Biochemist: The target is a JAB domain-containing protein from Candidatus Lokiarchaeota: MKYKMRFENDIIFFFDKILINELEKCIEKATPNEACGLIFGEIQEINNNGDFNYKYYSKDFQCIDSSNKSPVAFLLDNDDMLIKLSTTISKNNNLQLIAIFHSHPAGANPSGFDKKCMKSYHNCGIKKFKHLIWIIMDSRSKEINGFIYLNNKLLQIAINFVKD

The starting minibinder has 86 residues: KKLTREEKKRHRKMLIGAAAMLIVLEQQKEEIKKNGNDKEAKKEIKEGARFLIRELRELAKRDPELKDSVNKLMKRARKLIKELKQ

Co-folded model of the target and the binder:
Amino acid sequence: MKYKMRFENDIIFFFDKILINELEKCIEKATPNEACGLIFGEIQEINNNGDFNYKYYSKDFQCIDSSNKSPVAFLLDNDDMLIKLSTTISKNNNLQLIAIFHSHPAGANPSGFDKKCMKSYHNCGIKKFKHLIWIIMDSRSKEINGFIYLNNKLLQIAINFVKD
Amino acid sequence: KKLTREEKKRHRKMLIGAAAMLIVLEQQKEEIKKNGNDKEAKKEIKEGARFLIRELRELAKRDPELKDSVNKLMKRARKLIKELKQ
Repeated sequence: MKYKMRFENDIIFFFDKILINELEKCIEKATPNEACGLIFGEIQEINNNGDFNYKYYSKDFQCIDSSNKSPVAFLLDNDDMLIKLSTTISKNNNLQLIAIFHSHPAGANPSGFDKKCMKSYHNCGIKKFKHLIWIIMDSRSKEINGFIYLNNKLLQIAINFVKD
Repeated sequence: KKLTREEKKRHRKMLIGAAAMLIVLEQQKEEIKKNGNDKEAKKEIKEGARFLIRELRELAKRDPELKDSVNKLMKRARKLIKELKQ
């Protein structure tokens, strides 16, 4: 093991009311299926004498429309999204993909399969920074939790709601 | 052999995860371009893209309905590898 980072207490993910409403609308559109989407935003690194803290600010949400009834239709939208994001990143460096969103009908916690996905993907890319957050919302209670896979462990992170 | 509703949900999550990770790799490529070309970082991004290609191939075998979408993502991942080769 070459590099260890302490992220659980060092990571906070922020939502405002507008974005929460968009997540809930995405769940409504997906019913009876689980909702999925992509959250874009900004990451602020704060260095307190070598103690790094990361604040994730959600800014934009793209609901992956399951009402099209086919994973194929959903995937075509992802292709367009990848192309659009590549162009946007070249022109504007303030907005990046920061989380995957999905909903569960009973509890805002990852399933065994979710954990396998998170584990499989946690080592993709540059190891020293930027790990994708997994946001899970209970479609009934609207409870929301955030998770990150780091150092071979699944960690829960703080979710804060910004009043505006 | 028919896929269950649960298996189709799992495959959809795998595909979303792979797409999200490919976006992250694209972001990382743009970041290293701005901060100078870090050879080890390029290697790590290429390894991530190759991992995604392997995962996507297996997904297409398990769920033929996803084959066209998998092929599009794999094509994009291969393009990323090409862009990072010396």

Where do they meet?

Structural biologist: The binder's helix 1 runs from the target's acidic Glu34 and Asp114 across nonpolar residues such as Ile64, Leu97 and Ile100. Helix 2 lies against the target's Tyr121, Cys124 and Ile126. Every structure here is computed, and every effect comes from comparing predicted interfaces rather than from measurement.

Biochemist: Do R10S, I23V and F51L leave predicted affinity intact?

Structural biologist: No, it drops. In helix 1, Ser10 still meets the target's Phe113, but Val23 only grazes the leucines that Ile23 rests on. In helix 2, Leu51 trades the target's Ser120 and Tyr121 for Cys124. The smaller side chains may fill the interface less well.

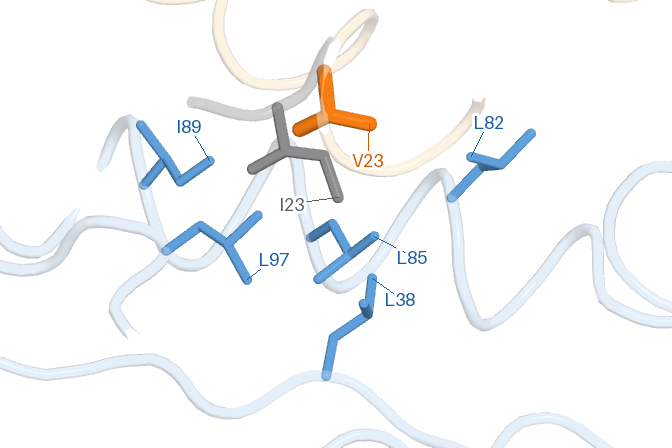
I23V near the target's Leu82, Leu85 and Leu97, with the old side chain gray, the new one orange and target residues blue. Throughout, dashed lines are the polar contacts of just the one model drawn; the text counts only contacts that most of the models share.

Biochemist: How does the design with L15E and F51Y stack up against the running best?

Structural biologist: Roughly level in predicted binding, so we keep the start. Glu15 gives helix 1 a contact with the target's Val72. Tyr51 shifts to the target's Cys124 just as leucine does, so that shift need not be costly.

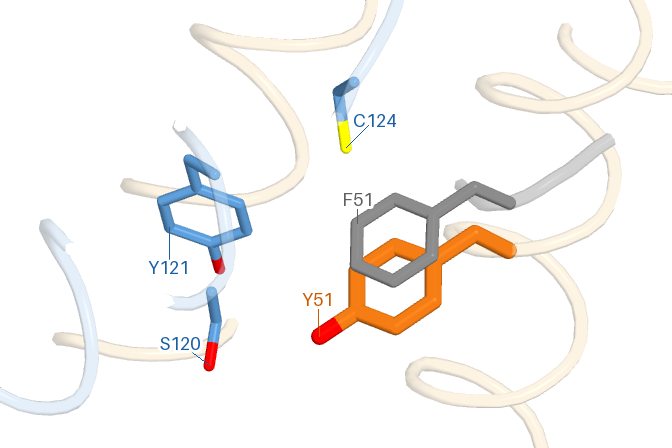
F51Y beside the target's Ser120, Tyr121 and Cys124.

Biochemist: With I23V, L25F and E65P, is modelled binding tighter or looser?

Structural biologist: Much looser. Val23 keeps only Leu97 of its target leucines. Phe25 reaches the target's Gly125, while the binder's Gln28 loses its hydrogen bond to the Ile126 backbone. Position 65 has no steady contact either way, though proline could strain helix 3.

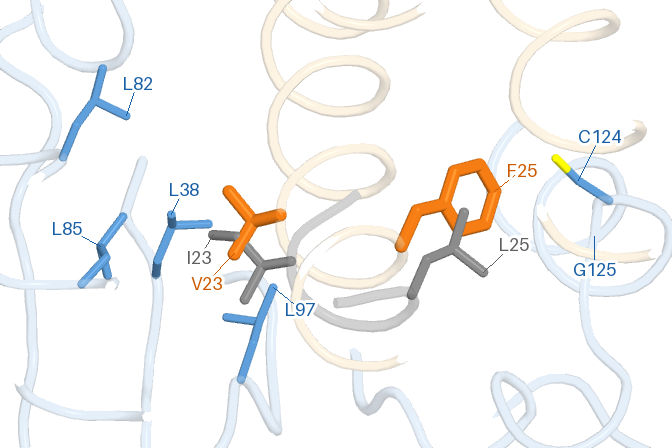
I23V and L25F with the target's Leu97, Cys124 and Gly125.

Biochemist: Are G17R and L73N tolerated without loss of predicted affinity?

Structural biologist: Yes, it is about unchanged. Replacing a glycine that makes little contact, Arg17 reaches the target's His102, Cys117 and Trp134 and pairs with Asp114. The binder's Lys13 loses its own salt bridge to Asp114, perhaps cancelling the gain. Position 73, in helix 3, hardly touches the target either way.

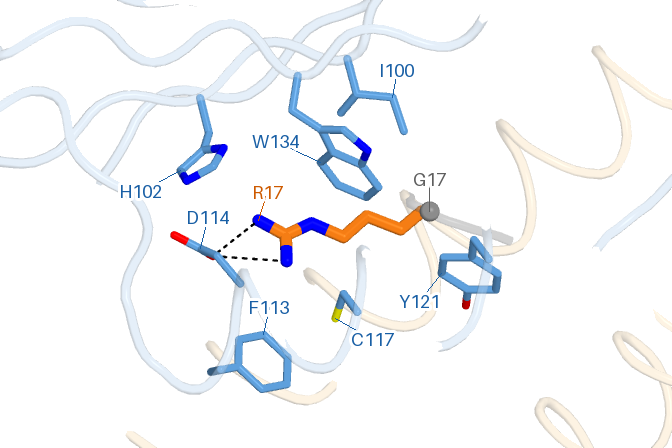
G17R among the target's His102, Asp114, Cys117 and Trp134.

Biochemist: True or false: the design with Q27F and E30F is predicted to bind less tightly than the running best.

Structural biologist: True. Both helix 1 rings find contacts, including the target's Ile89, but phenylalanine cannot replace Gln27's hydrogen bond to the target's Leu97 backbone. The binder also shifts, pulling its Leu52 off the target's Tyr121 and Cys124.

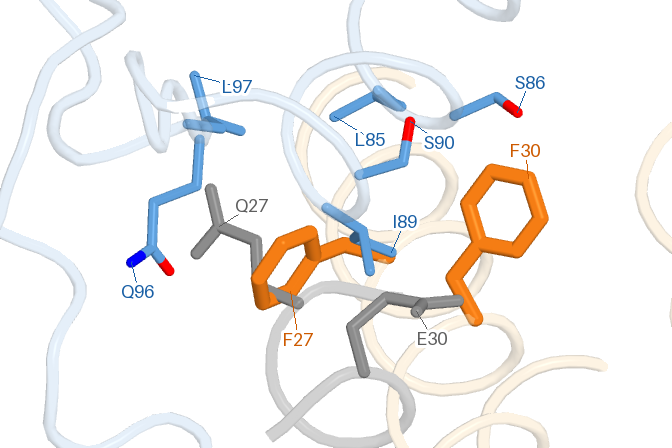
Q27F and E30F near the target's Ile89, Gln96 and Leu97.

Biochemist: Classify the predicted effect of E31M, I45L and F51S on binding: increased, decreased or unchanged.

Structural biologist: Decreased. Met31 loses a faint contact with the target's Gln96, Leu45 stays on its Ile126, and Ser51 meets its Cys124. Tyrosine at 51 is tolerated, whereas the leucine and serine designs fall behind, hinting that a ring matters there.

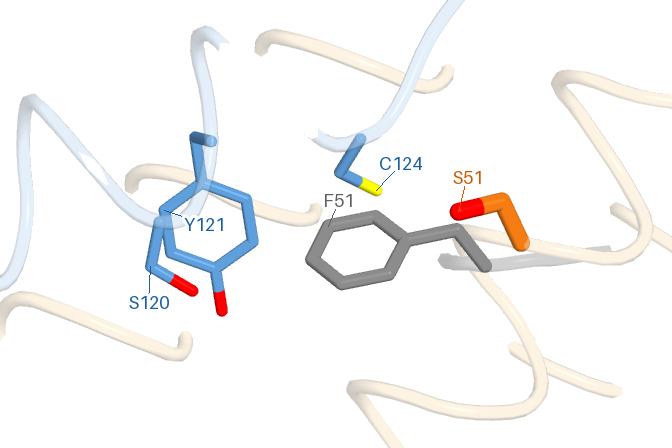
F51S beside the target's Ser120, Tyr121 and Cys124.

Biochemist: Do R10E, R12F and M21F leave predicted affinity intact?

Structural biologist: Yes, about level. Glu10 stays on the target's Phe113. Phe12 exchanges a hydrogen bond to the target's Glu34 backbone for wider packing on Cys36, Ile64, Ser66 and Pro71, and Phe21 adds the target's Ile126 and Phe129. Hydrogen bonds lost by the binder's Met14 and Gln28 may offset this.

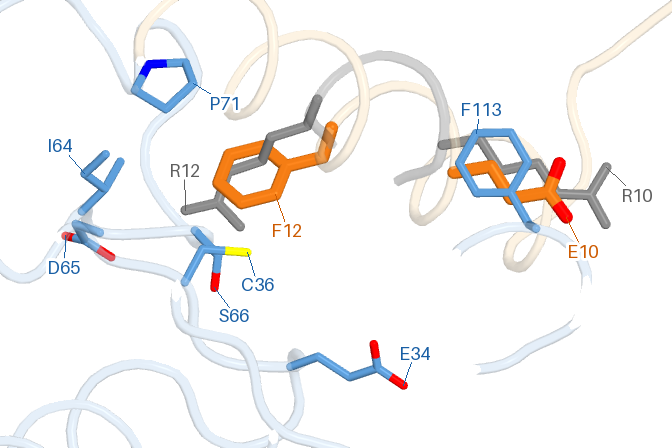
R12F and R10E with the target's Cys36, Ile64, Pro71 and Phe113.

Biochemist: How does the design with A20Q and G48Q stack up?

Structural biologist: Far behind in predicted binding, with no reliable placement on the target. In the running best, Ala20 sits against the target's Ile100, and Gly48 in helix 2 skims its Cys124 and Gly125. Either spot may lack room for glutamine.

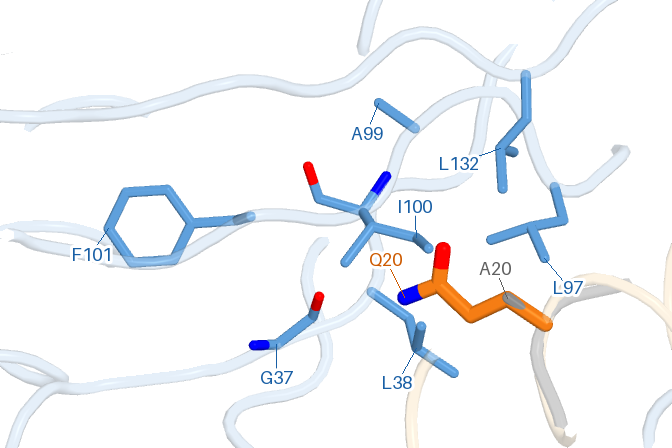
A20Q laid onto the earlier design's pose, near the target's Leu38, Leu97 and Ile100.

Biochemist: With R5E and E44T, is modelled binding tighter or looser?

Structural biologist: Neither, it is about the same. Glu5 gives up Arg5's hydrogen bond to the target's Asn33, which seems dispensable. In helix 2, Thr44 keeps the target's Ile126 and adds Gly125.

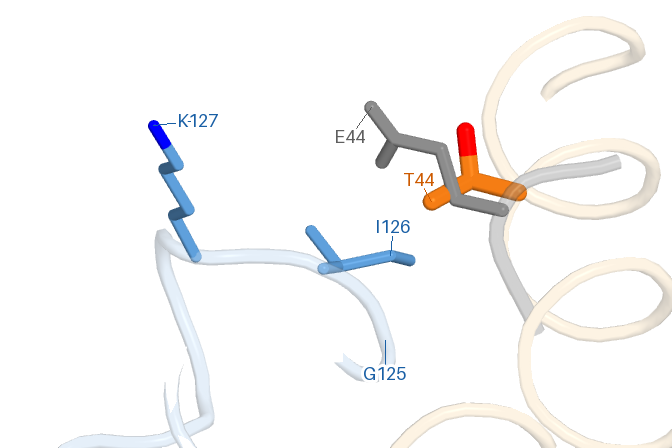
E44T beside the target's Gly125, Ile126 and Lys127.

Biochemist: Are I23L and K72Y tolerated?

Structural biologist: No, predicted affinity is lost. Leu23 holds the target's Leu82 and Leu85 but loses Leu97, while Tyr72 in helix 3 adds the target's Leu75 to Leu76. Leucine is isoleucine's size, so shape may matter at 23, though K72Y could also be responsible.

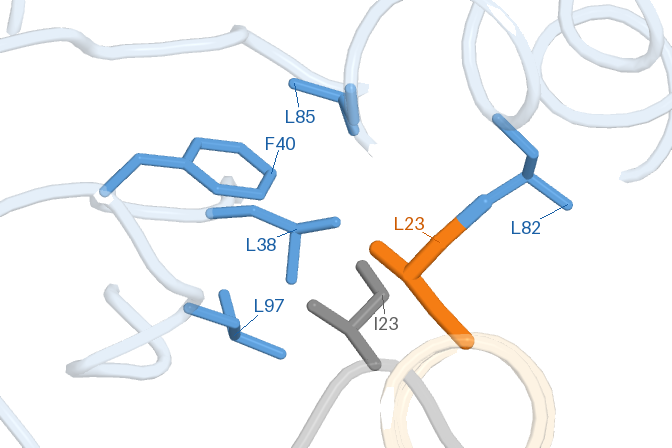
I23L among the target's Leu82, Leu85 and Leu97.

Biochemist: True or false: the design with G17T and A41D is predicted to bind less tightly.

Structural biologist: False, it is predicted to bind more tightly and becomes the running best. Thr17 settles against the target's Tyr121 and Trp134, plausibly filling space that glycine leaves without taking Asp114 as arginine does. Asp41 in helix 2 stays on the target's Ile126, and nearby Glu44 gains a salt bridge to the target's Lys127. Either mutation could contribute.

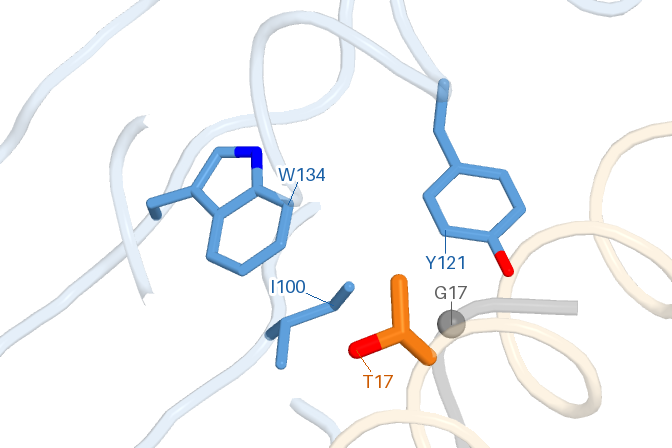
G17T with the target's Ile100, Tyr121 and Trp134.

Biochemist: Classify the predicted effect of A20L, I23V and E44F.

Structural biologist: Greatly decreased. Leu20 adds the target's Cys36, but the binder shifts and Val23 loses its hold on the target's Leu97. Phe44 forfeits the salt bridge and hydrogen bond to the target's Lys127. Both designs that enlarge Ala20 fare badly, which suggests crowding without isolating it.

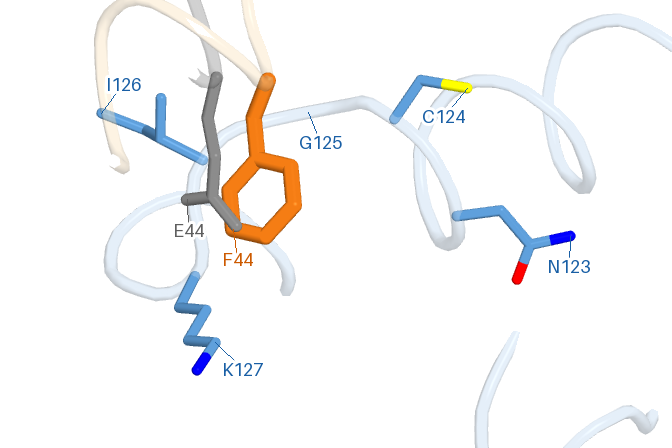
E44F near the target's Cys124, Gly125, Ile126 and Lys127.

Biochemist: Do R12F, K13R and A19L leave predicted affinity intact?

Structural biologist: It actually increases, and all three carry forward. Phe12 gives up a hydrogen bond to the target's Asp65 backbone and covers Cys36, Ile64, Ser66 and Pro71. Arg13 keeps the salt bridges to the target's Glu34 and Asp114, its flat charged tip now meeting His102 and His104 instead of Phe113. Leu19 reaches the target's Leu38, which alanine does not. R12F also appears in a level design, so it cannot take the credit alone.

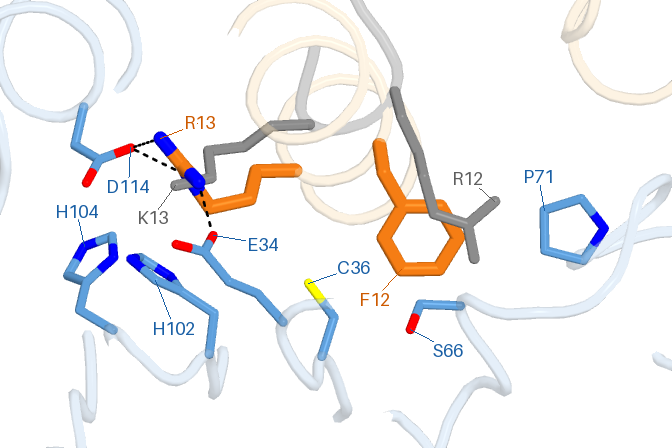
K13R and R12F with the target's Glu34, Cys36, Pro71, His102, His104 and Asp114.

Biochemist: How does the design with I16V and Q27E stack up?

Structural biologist: Ahead in predicted binding, making it the running best. Val16 keeps the target's Cys36 and Ile64, and the binder's Leu19 now reaches Ile64 too. Unlike phenylalanine, Glu27 preserves the hydrogen bond to the target's Leu97 backbone, and its charge adds a salt bridge to Lys128. Closer fit and charge pairing may both help.

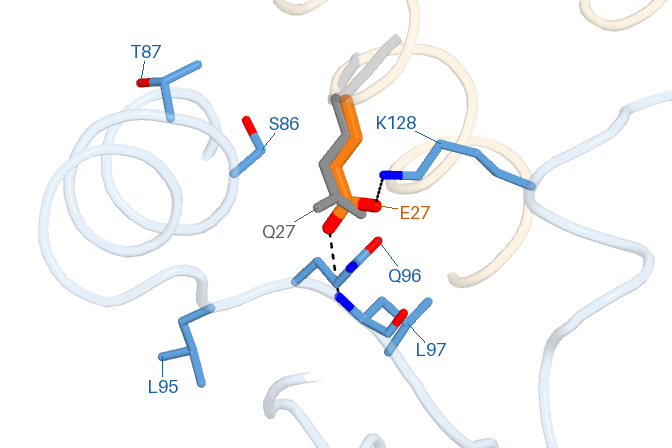
Q27E with the target's Gln96, Leu97 and Lys128.

Biochemist: With R10V and E30Y, is modelled binding tighter or looser?

Structural biologist: Neither. Val10 rests on the target's Phe113, as every residue tried there does. Tyr30 touches the target's Ser90 where glutamate has no steady partner, without evident benefit.

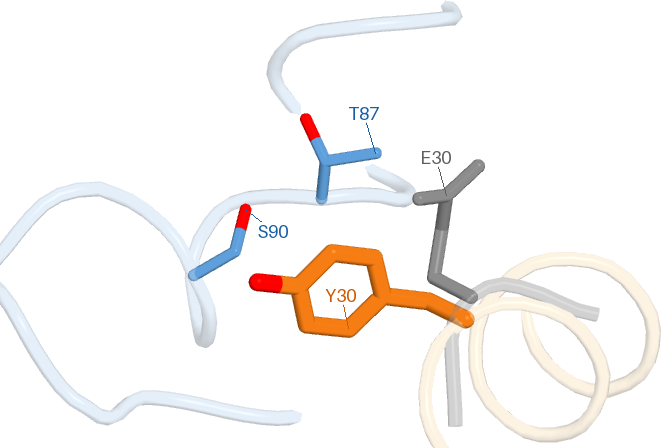
E30Y near the target's Thr87 and Ser90.

Biochemist: Are R5E, M21E and F51Y tolerated?

Structural biologist: No, predicted affinity falls sharply, and the binder has no dependable pose. In the running best, Arg5 touches the target's Pro32, and Phe51 its Tyr121 and Cys124, but both mutations appear in earlier level designs. That casts suspicion on M21E, which would put a charge where methionine nestles among the target's Tyr121, Ile126 and Phe129.

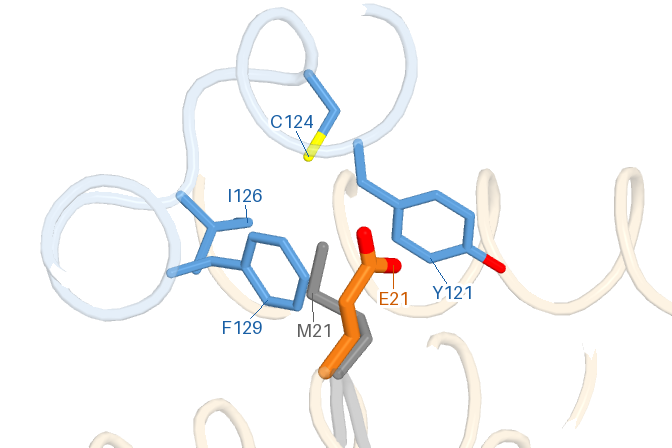
M21E laid onto the earlier design's pose, among the target's Tyr121, Ile126 and Phe129.

Biochemist: True or false: the design with K9N, E30A and E44Q is predicted to bind less tightly.

Structural biologist: False, predicted binding is roughly equal. Asn9 in helix 1 adds a hydrogen bond to the target's Glu34 backbone, and Ala30, like glutamate, has no steady contact. Gln44 loses its bonds to the target's Lys127, and the binder's Glu27 loses its salt bridge to Lys128. The contacts don't explain why this costs so little.

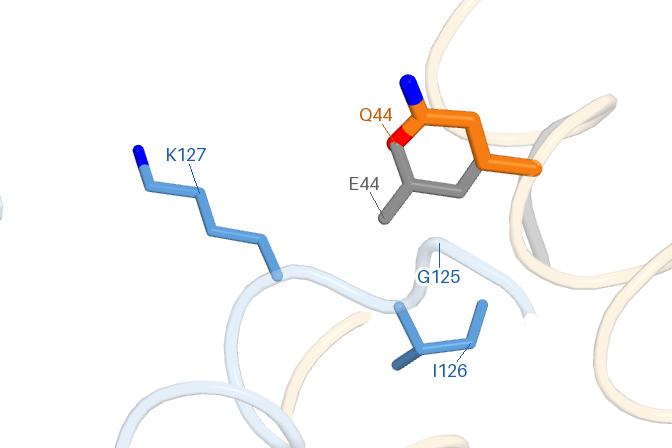
E44Q beside the target's Gly125, Ile126 and Lys127.

Biochemist: Which design is best overall?

Structural biologist: The one carrying R12F, K13R, I16V, G17T, A19L, Q27E and A41D. It has a confidently modelled interface and is predicted to bind far better than the start: KKLTREEKKRHFRMLVTALAMLIVLEEQKEEIKKNGNDKEDKKEIKEGARFLIRELRELAKRDPELKDSVNKLMKRARKLIKELKQ

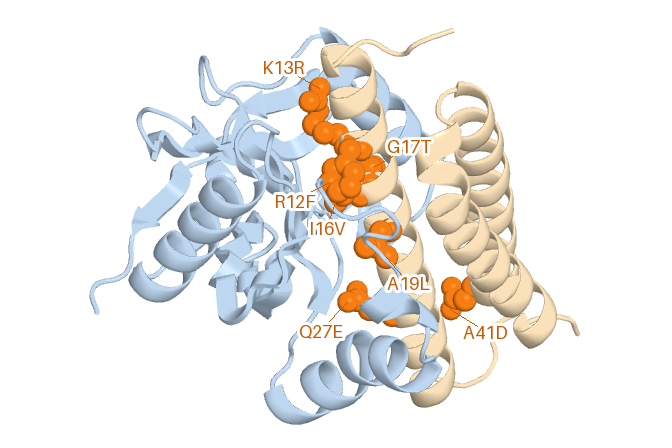
The whole final complex, with the target pale blue, the binder pale orange and side chains that differ from the start as orange spheres.

Biochemist: What does this target want from a binder?

Structural biologist: The mutations come in groups, so any single assignment is an inference. The predictions favor a closely fitted, largely nonpolar face on helix 1. The binder's Phe12, Val16 and Leu19 cover the target's patch around Cys36, Leu38 and Ile64, while Thr17 fits against the target's Tyr121 and Trp134. Binder position 20 appears to need a small side chain, 21 a large nonpolar one, and 23 isoleucine. Helix 2 seems to prefer an aromatic ring at 51.

Charged residues flank this face, with the binder's Arg13 pairing with the target's Glu34 and Asp114, and its Glu27 bonding to the target's Leu97 backbone and Lys128. Binder positions 10 and 30 look permissive, and the salt bridge from 44 seems optional. The predictions argue against bulk at 20, charge at 21, valine or leucine at 23, and giving up the hydrogen bond at 27 for extra nonpolar contact.